# Shaping a nanobody to a helix and its flanking loops

The surface this nanobody covers is a helix and the loops beside it, a patch where charged side chains mingle with exposed hydrophobic ones. It belongs to a nuclear transport factor 2 family protein from Thermoleophilia. All structures and binding effects here are inferred by computation, and none has been observed experimentally.

The target sequence, possibly one domain of the protein: MGAHLDHIRSYYEALNTGDADLVASHFTDDATHFYTRLGPHRGREIADNAKWGVEVADGQWWMEHGIESGDEAVIEWTMTWRDPKSGEKRLNRGTEWFRLDADGKITEIRAYHHGDPKNPQGDLIGFDHEDRGYTMMKDWKPPR

The starting nanobody: EVQLVESGGGLVQAGGSLRLSCVASGISVKKLKVAWYRQPPGNERDWVATISPKYSNYADSVKGRFTVSRDNAKNTLYLQMNSLEPEDTATYYCWDLLYDIWGQGTLVTVSS

Backbone model:
């Protein structure tokens, strides 16, 4: 695994702690995280959003696979979370593209989420996620 | 069940102000991340602003003129729109990230 993928794995591990200072240490002060369904988060807002997801919904991110080239990397991820009203367990899949600077800090994240309400998890049709070693709902052990 | 209802739209002269409301039911607004969108006539919905527990973000076209806020006692989110321009004419929607729920929209018309 290359140095960028190692750093990104550390970033995902930090997200899961809910420690905004630790998360913020992985990216530049002006780093920007773009989404398909929200306006972007910049700098410290990225870390605060991660903390919100952990606190409100027991959010956890799983880095499934990744490749890197030059100052870019792309990750397949799984996210698990709990509906804060009903307690129902949820799972989503997607991808994130990263740019990094010469010092190895994250400068840009582009998050691509599935938007089809008929497939809210975003599972690939005909793809055996479990057999291929992807995270399944049963693998999630909420922090409490 | 979680619902969002917008209100406060209307006709206003350029340079004027309006405050839109987004009333939530079925969950406390303290737990929500809500975005305001607008749909100009004949166009797609554009992101306007997002309100989260610790911060607010704005589209460049509205920064400095629009402000989002929250009243937990009324379970209501607000969009304060100042220095309105004809280009701000649109139906305004609030949208909740967690439940992927839209309000019905409220029309704002800014006359020149």
């Amino acid at each position: 695994m290359g140095a960028h993928l190692d750093h990104i794995r550390s970033y995902y591990e930090a997200l899961n702690t809910g420690d905004a200072d630790l998360v913020a240490s992985h990216f530049t002060d002006d780093a920007t995280h773009f989404y398909t369904r929200l306006g972007p988060h910049r700098g410290r807002e990225i870390a605060d959003n991660a903390k919100w997801g952990v606190e409100v919904a027991d959010g956890q991110w799983w880095m499934e696979h990744g490749i890197e080239s030059g100052d870019e990397a792309v990750i397949e991820w799984t996210m698990t979370w709990r509906d804060p009203k009903s307690g129902e367990k949820r799972l989503n899949r997607g991808t994130e593209w990263f740019r990094l600077d010469a010092d190895g800090k994250i400068t840009e994240i582009r998050a691509y989420h599935h938007g089809d309400p008929k497939n809210p998890q975003g599972d690939l049709i005909g793809f055996d996620h479990e057999d291929r070693g992807y995270t399944m709902m049963k693998d999630w052990k909420p922090p409490r | 069940e979680v619902q969002l209802v917008e209100s406060g739209g209307g006709l206003v002269q350029a340079g004027g102000s309006l405050r839109l409301s987004c009333v939530a039911s079925g969950i406390s607004v303290k737990k929500l991340k809500v975005a305001w969108y607008r749909q100009p006539p004949g166009n797609e919905r554009d992101w306007v602003a997002t309100i989260s527990p610790k911060y607010s973000n704005y589209a460049d076209s509205v920064k400095g003129r629009f402000t989002v806020s929250r009243d937990n006692a009324k379970n209501t989110l607000y969009l304060q729109m100042n220095s309105l321009e004809p280009e701000d004419t649109a139906t305004y929607y609030c949208w909740d990230l967690l439940y992927d729920i839209w309000g019905q929209g409220t029309l704002v018309t800014v006359s020149s």

Residues are numbered sequentially along each chain, without an antibody numbering scheme. Each design is compared with the parent sequence, meaning the best one so far. Substitutions are always in the binder, whose three recognition loops are CDR1, CDR2 and CDR3.

## Around the target's Leu38 and His41

What happens with K33T + L97F? The pair is expected to hurt. In the parent, CDR1's Lys33 and CDR3's Leu97 both rest against the target's Leu38 and Trp52, and the lysine hydrogen-bonds to His41 and Asn49. Threonine has much less reach, while phenylalanine needs more room. The variant cannot be placed reliably on the target, so its contacts are unknown.

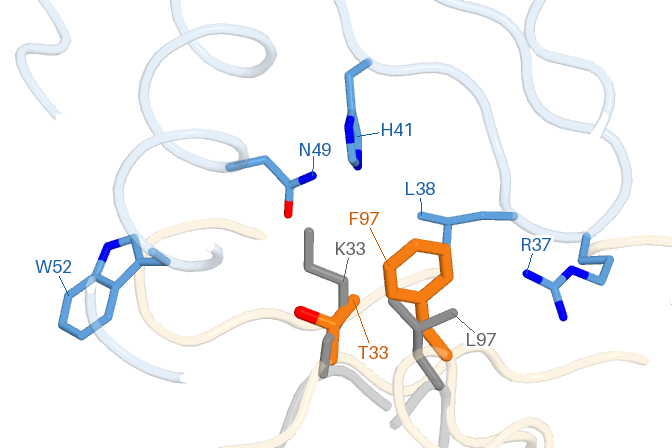
K33T + L97F near the target's Leu38, His41, Asn49 and Trp52, with old side chains gray, new ones orange and target residues blue. Throughout, dashed lines are the polar contacts of just the one model drawn; the text counts only contacts that most of the models share.

How does CDR2 respond to Y55E + N57M? The predicted loss is large, with no dependable binding position. The parent's Tyr55 hydrogen-bonds to the target's His41 and lies against Glu45 and Asp48, while Asn57 bonds to Glu45. Glutamate would bring negative charge to an acidic patch, and methionine cannot donate asparagine's hydrogen bond. Either could contribute.

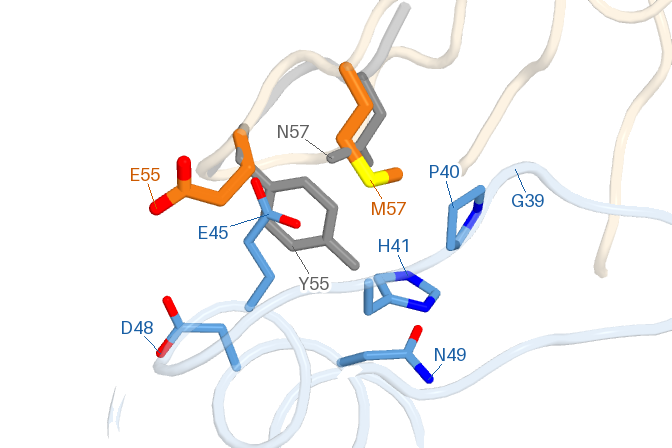
Y55E + N57M beside the target's His41, Glu45 and Asp48.

## The loops bearing the target's Arg37 and Asp83

What about P53G + Y99R? Together they are expected to hurt badly, leaving the complex unresolved. CDR2's Pro53 originally touches the target's Trp52, and CDR3's Tyr99 both leans on and hydrogen-bonds to Asp83. Arginine might seem a natural partner for aspartate, but it gives up the tyrosine ring, and glycine may loosen CDR2 at the same time.

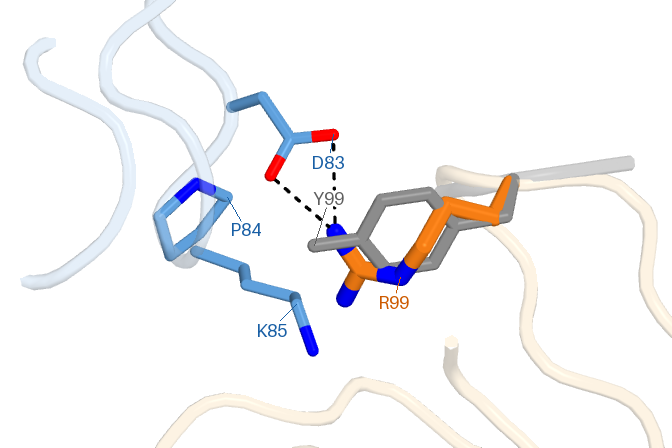
Y99R beside the target's Asp83, Pro84 and Lys85.

Does the interface accept T50I + D100E? A steep loss is predicted, and no clear arrangement emerges. CDR2's Thr50 only grazes the target's Leu38 and Gly39, whereas CDR3's Asp100 forms a salt bridge with Arg37. Glutamate keeps the charge but lengthens the side chain, and isoleucine adds bulk, so the trouble may be geometric.

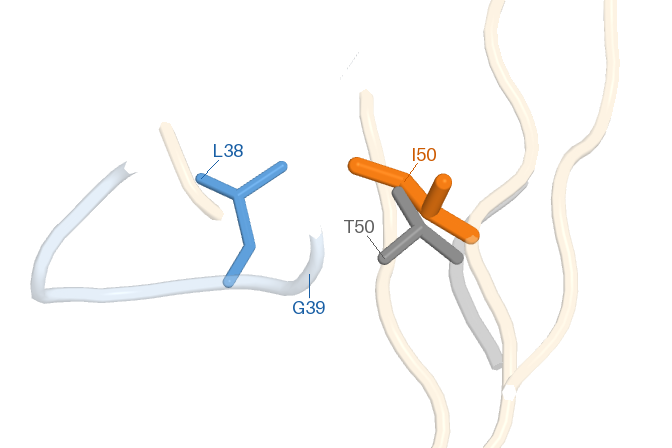
T50I next to the target's Leu38 and Gly39.

Where does L98N + Y99A lead? It leads to a large predicted loss, without a trustworthy complex. In the parent's CDR3, Leu98 nestles against the target's Trp81 and Pro84, next to Tyr99's contact with Asp83. Polar asparagine and tiny alanine plausibly remove much of this hydrophobic cover, and alanine has no hydroxyl to offer.

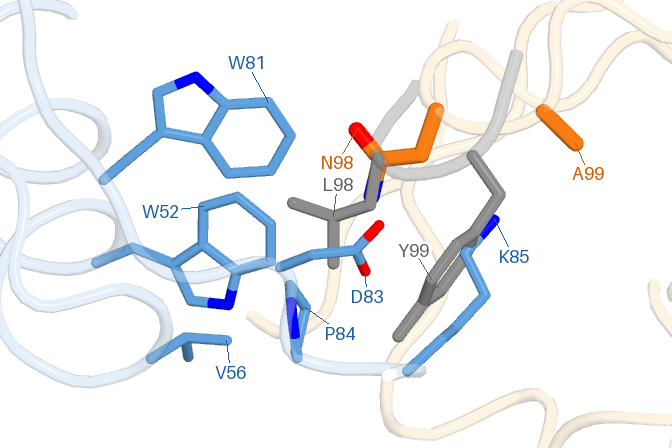
L98N + Y99A facing the target's Trp81, Asp83 and Pro84.

## Along the target's helix

How does Y55H + N57K fare in CDR2? It is expected to hurt considerably, and its placement is uncertain. Histidine keeps a ring and lysine complements the target's Glu45 in charge, yet neither matches the reach of the residue it replaces. The parent's hydrogen bonds to His41 and Glu45 may depend on that exact fit.

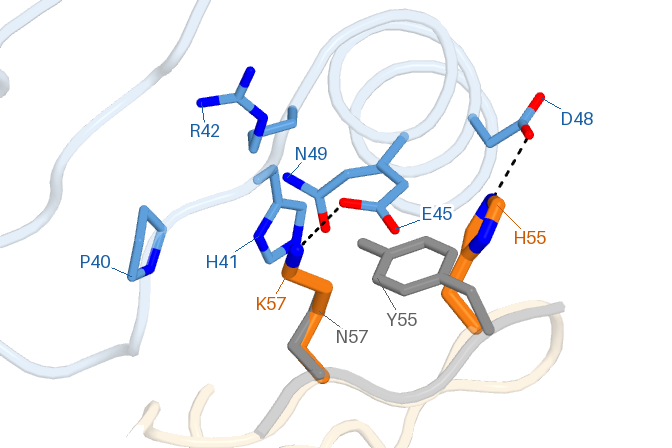
Y55H + N57K near the target's His41, Glu45 and Asp48.

What does L97F do alone? Predicted binding is essentially unchanged, and the parent sequence stays. Leucine touches the target's Leu38 and Trp52, while phenylalanine keeps only Leu38. The ring is tolerated, which suggests that the earlier loss with K33T came from the threonine or from the combination.

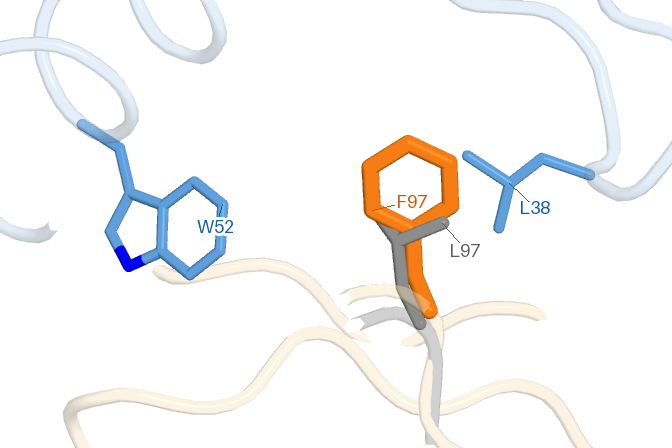
L97F beside the target's Leu38 and Trp52.

What follows from K31L + S52N? This is a predicted gain, and it becomes the parent sequence. In CDR1, Lys31 only brushes the target's Trp52, Val56 and Pro84, whereas leucine settles against Val56, a good hydrophobic match. In CDR2, Ser52 has no lasting contact, but asparagine hydrogen-bonds to the target's His41.

Either may supply the benefit. It comes even though Lys33 loses its bond to His41, Tyr55 its contact with Asp48, and Leu97 its contact with Trp52.

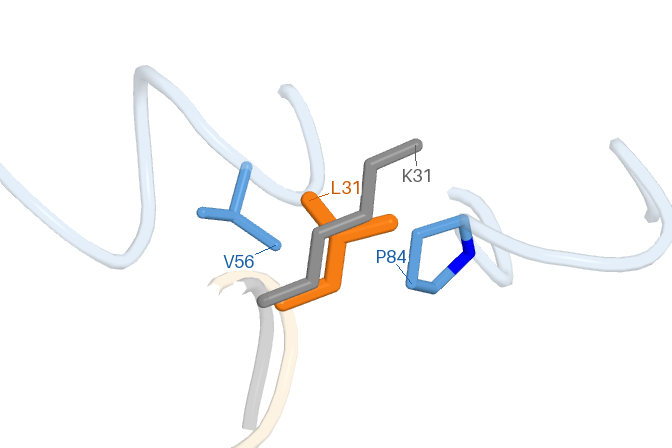
K31L near the target's Val56 and Pro84.

## The target's Asp83 and His41 regions

What is the effect of P53A + Y99D? A heavy loss is predicted. The binder's Pro53 has no steady contact in this parent, and alanine merely skims the target's Trp52. Tyr99 bonds to Asp83 and the Lys85 backbone, but aspartate instead puts like charge beside Asp83, a likely source of repulsion. The binder's Gly26 also loses its bond to Lys85, and Asn52 its bond to His41. New bonds from Lys33 and Tyr55 to His41 evidently do not compensate.

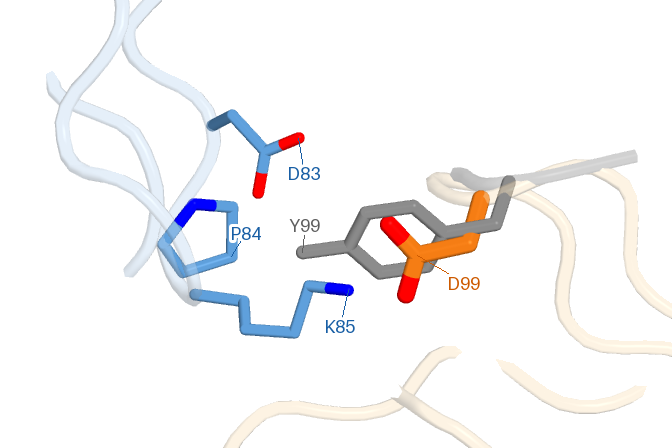
Y99D beside the target's Asp83, Pro84 and Lys85.

And N52F + Y99R? This pair is expected to hurt greatly and yields no convincing complex. Phenylalanine cannot make the binder's Asn52 hydrogen bond to the target's His41, and arginine displaces the tyrosine at Asp83. Every replacement of Tyr99 so far accompanies a large predicted loss, though always alongside another substitution.

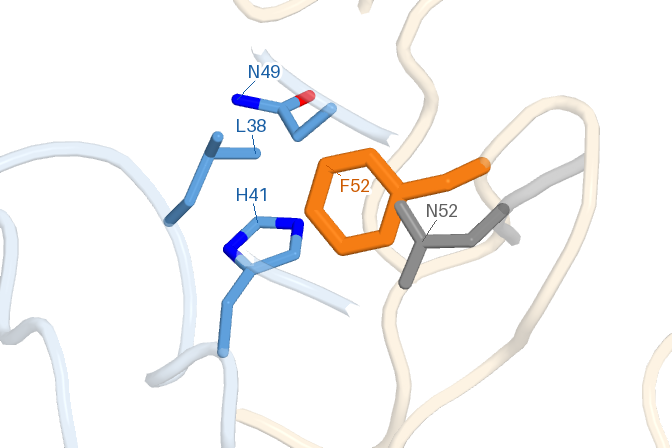
N52F, with the variant laid onto the earlier design's pose, near the target's Leu38, His41 and Asn49.

How is T50R + N57Q received? The outcome is a large predicted loss, with the binding position in doubt. The binder's Thr50 lightly contacts the target's Leu38, Gly39 and His41, and Asn57 now bonds to the Pro40 backbone. Arginine may crowd this spot, while glutamine's extra carbon could misplace the bonding amide.

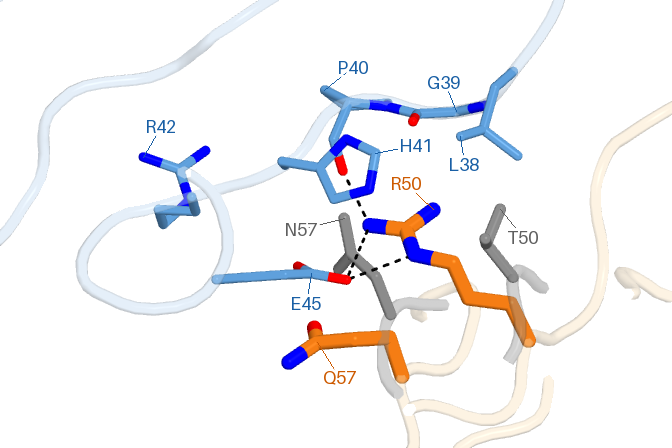
T50R + N57Q along the target's Leu38, Gly39, Pro40 and His41.

## Around the target's Trp52

What comes of K30L + L32K in CDR1? The exchange is expected to hurt severely, and no reliable placement results. Both original residues make only glancing contact with the target's Trp52, so the contacts do not explain the outcome. Leu32 might support the loop's own shape.

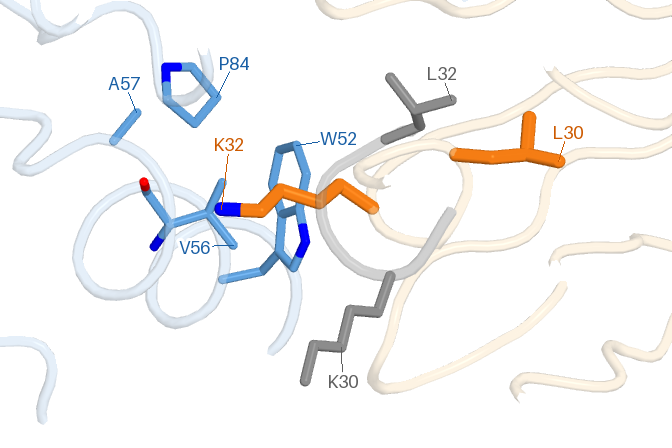
K30L + L32K, with the variant laid onto the earlier design's pose, near the target's Trp52 and Val56.

How does K54F + L97F compare with the parent? It is expected to help and is carried forward. CDR2's Lys54 sits near the like-charged Arg44 of the target. Phenylalanine removes that charge and lies along Asp48, Lys51, Trp52 and Glu55, where a ring can cover both the tryptophan and the carbon stems of charged side chains. Phe97 reaches Trp52 as well as Leu38.

The binder's Leu31 backbone also gains a bond to Trp52, and Tyr55 takes over from Asn52 in bonding to His41. Since L97F alone was neutral, K54F is the likelier driver, although that test used a different parent.

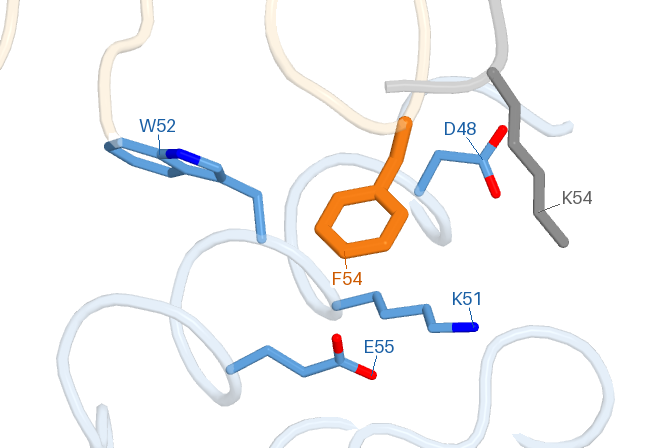
K54F, with the old binder laid onto the new pose, against the target's Asp48, Lys51, Trp52 and Glu55.

What does K33T do in this setting? It brings a predicted gain and joins the parent sequence. Threonine keeps the lysine's contact with the target's Trp52 but gives up Leu38 and the bond to Asn49. The binder's Asn52 now bonds to Asn49 instead, while Pro53 slips away from Trp52.

K33T + L97F was a predicted loss in the starting nanobody, where position 52 held serine and Lys33 also bonded to His41. The lysine may be dispensable once neighbors can take on its polar partners.

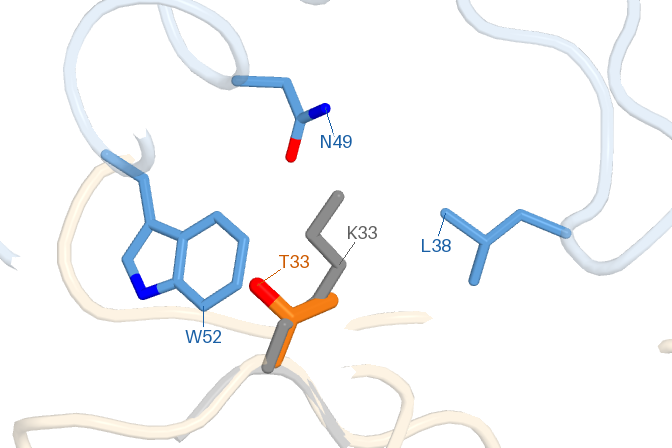
K33T near the target's Leu38, Asn49 and Trp52.

What difference does F54Y + F97L make? Little change is predicted, so the parent is retained. Tyrosine covers the same target residues as Phe54, suggesting that the ring matters more than the hydroxyl. Leucine at binder position 97 keeps Trp52 but loses phenylalanine's contacts with Arg37 and Leu38.

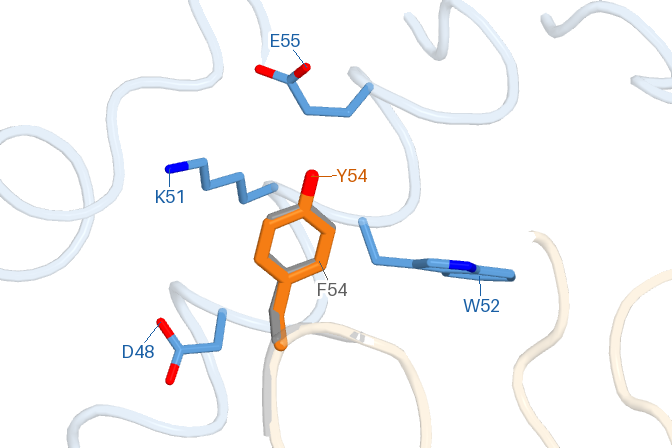
F54Y against the target's Asp48, Lys51, Trp52 and Glu55.

## What the target wants from a binder

The best design carries K31L + K33T + S52N + K54F + L97F. It has a confidently modelled interface and a large predicted gain over the start.

Its sequence: EVQLVESGGGLVQAGGSLRLSCVASGISVKLLTVAWYRQPPGNERDWVATINPFYSNYADSVKGRFTVSRDNAKNTLYLQMNSLEPEDTATYYCWDFLYDIWGQGTLVTVSS

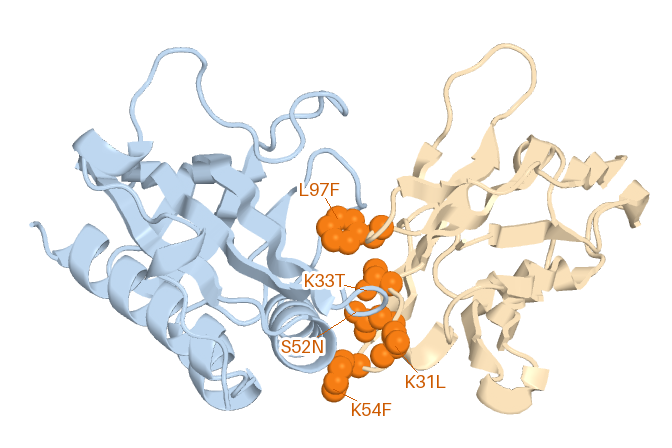
The final complex, with the target pale blue, the binder pale orange and side chains that differ from the start as orange spheres.

The predictions favor covering the target's helix around Trp52 and Val56 with uncharged side chains: an aromatic ring at binder position 54, leucine at 31 and, once the other substitutions are present, threonine at 33. Position 97 appears to accept leucine or phenylalanine. For polar contacts, they favor the binder's Asn52, Tyr55 and Asn57, which bond to the target's Asn49, His41, Glu45 and Pro40 backbone.

On the flanks, the modelled interface relies on the binder's Trp95 against Arg37 and Leu38, Leu98 against Trp81 and Pro84, and Tyr99 at Asp83 and Lys85. Framework residues Tyr37 and Trp47 also hold the target's Arg37 to Pro40 loop.

The predictions argue against acidic side chains facing the target's Glu45, Asp48 or Asp83, extra bulk at binder position 50, and replacing Tyr55, Asn57 or Tyr99. These warnings all come from paired substitutions, so the blame on any single position remains an inference.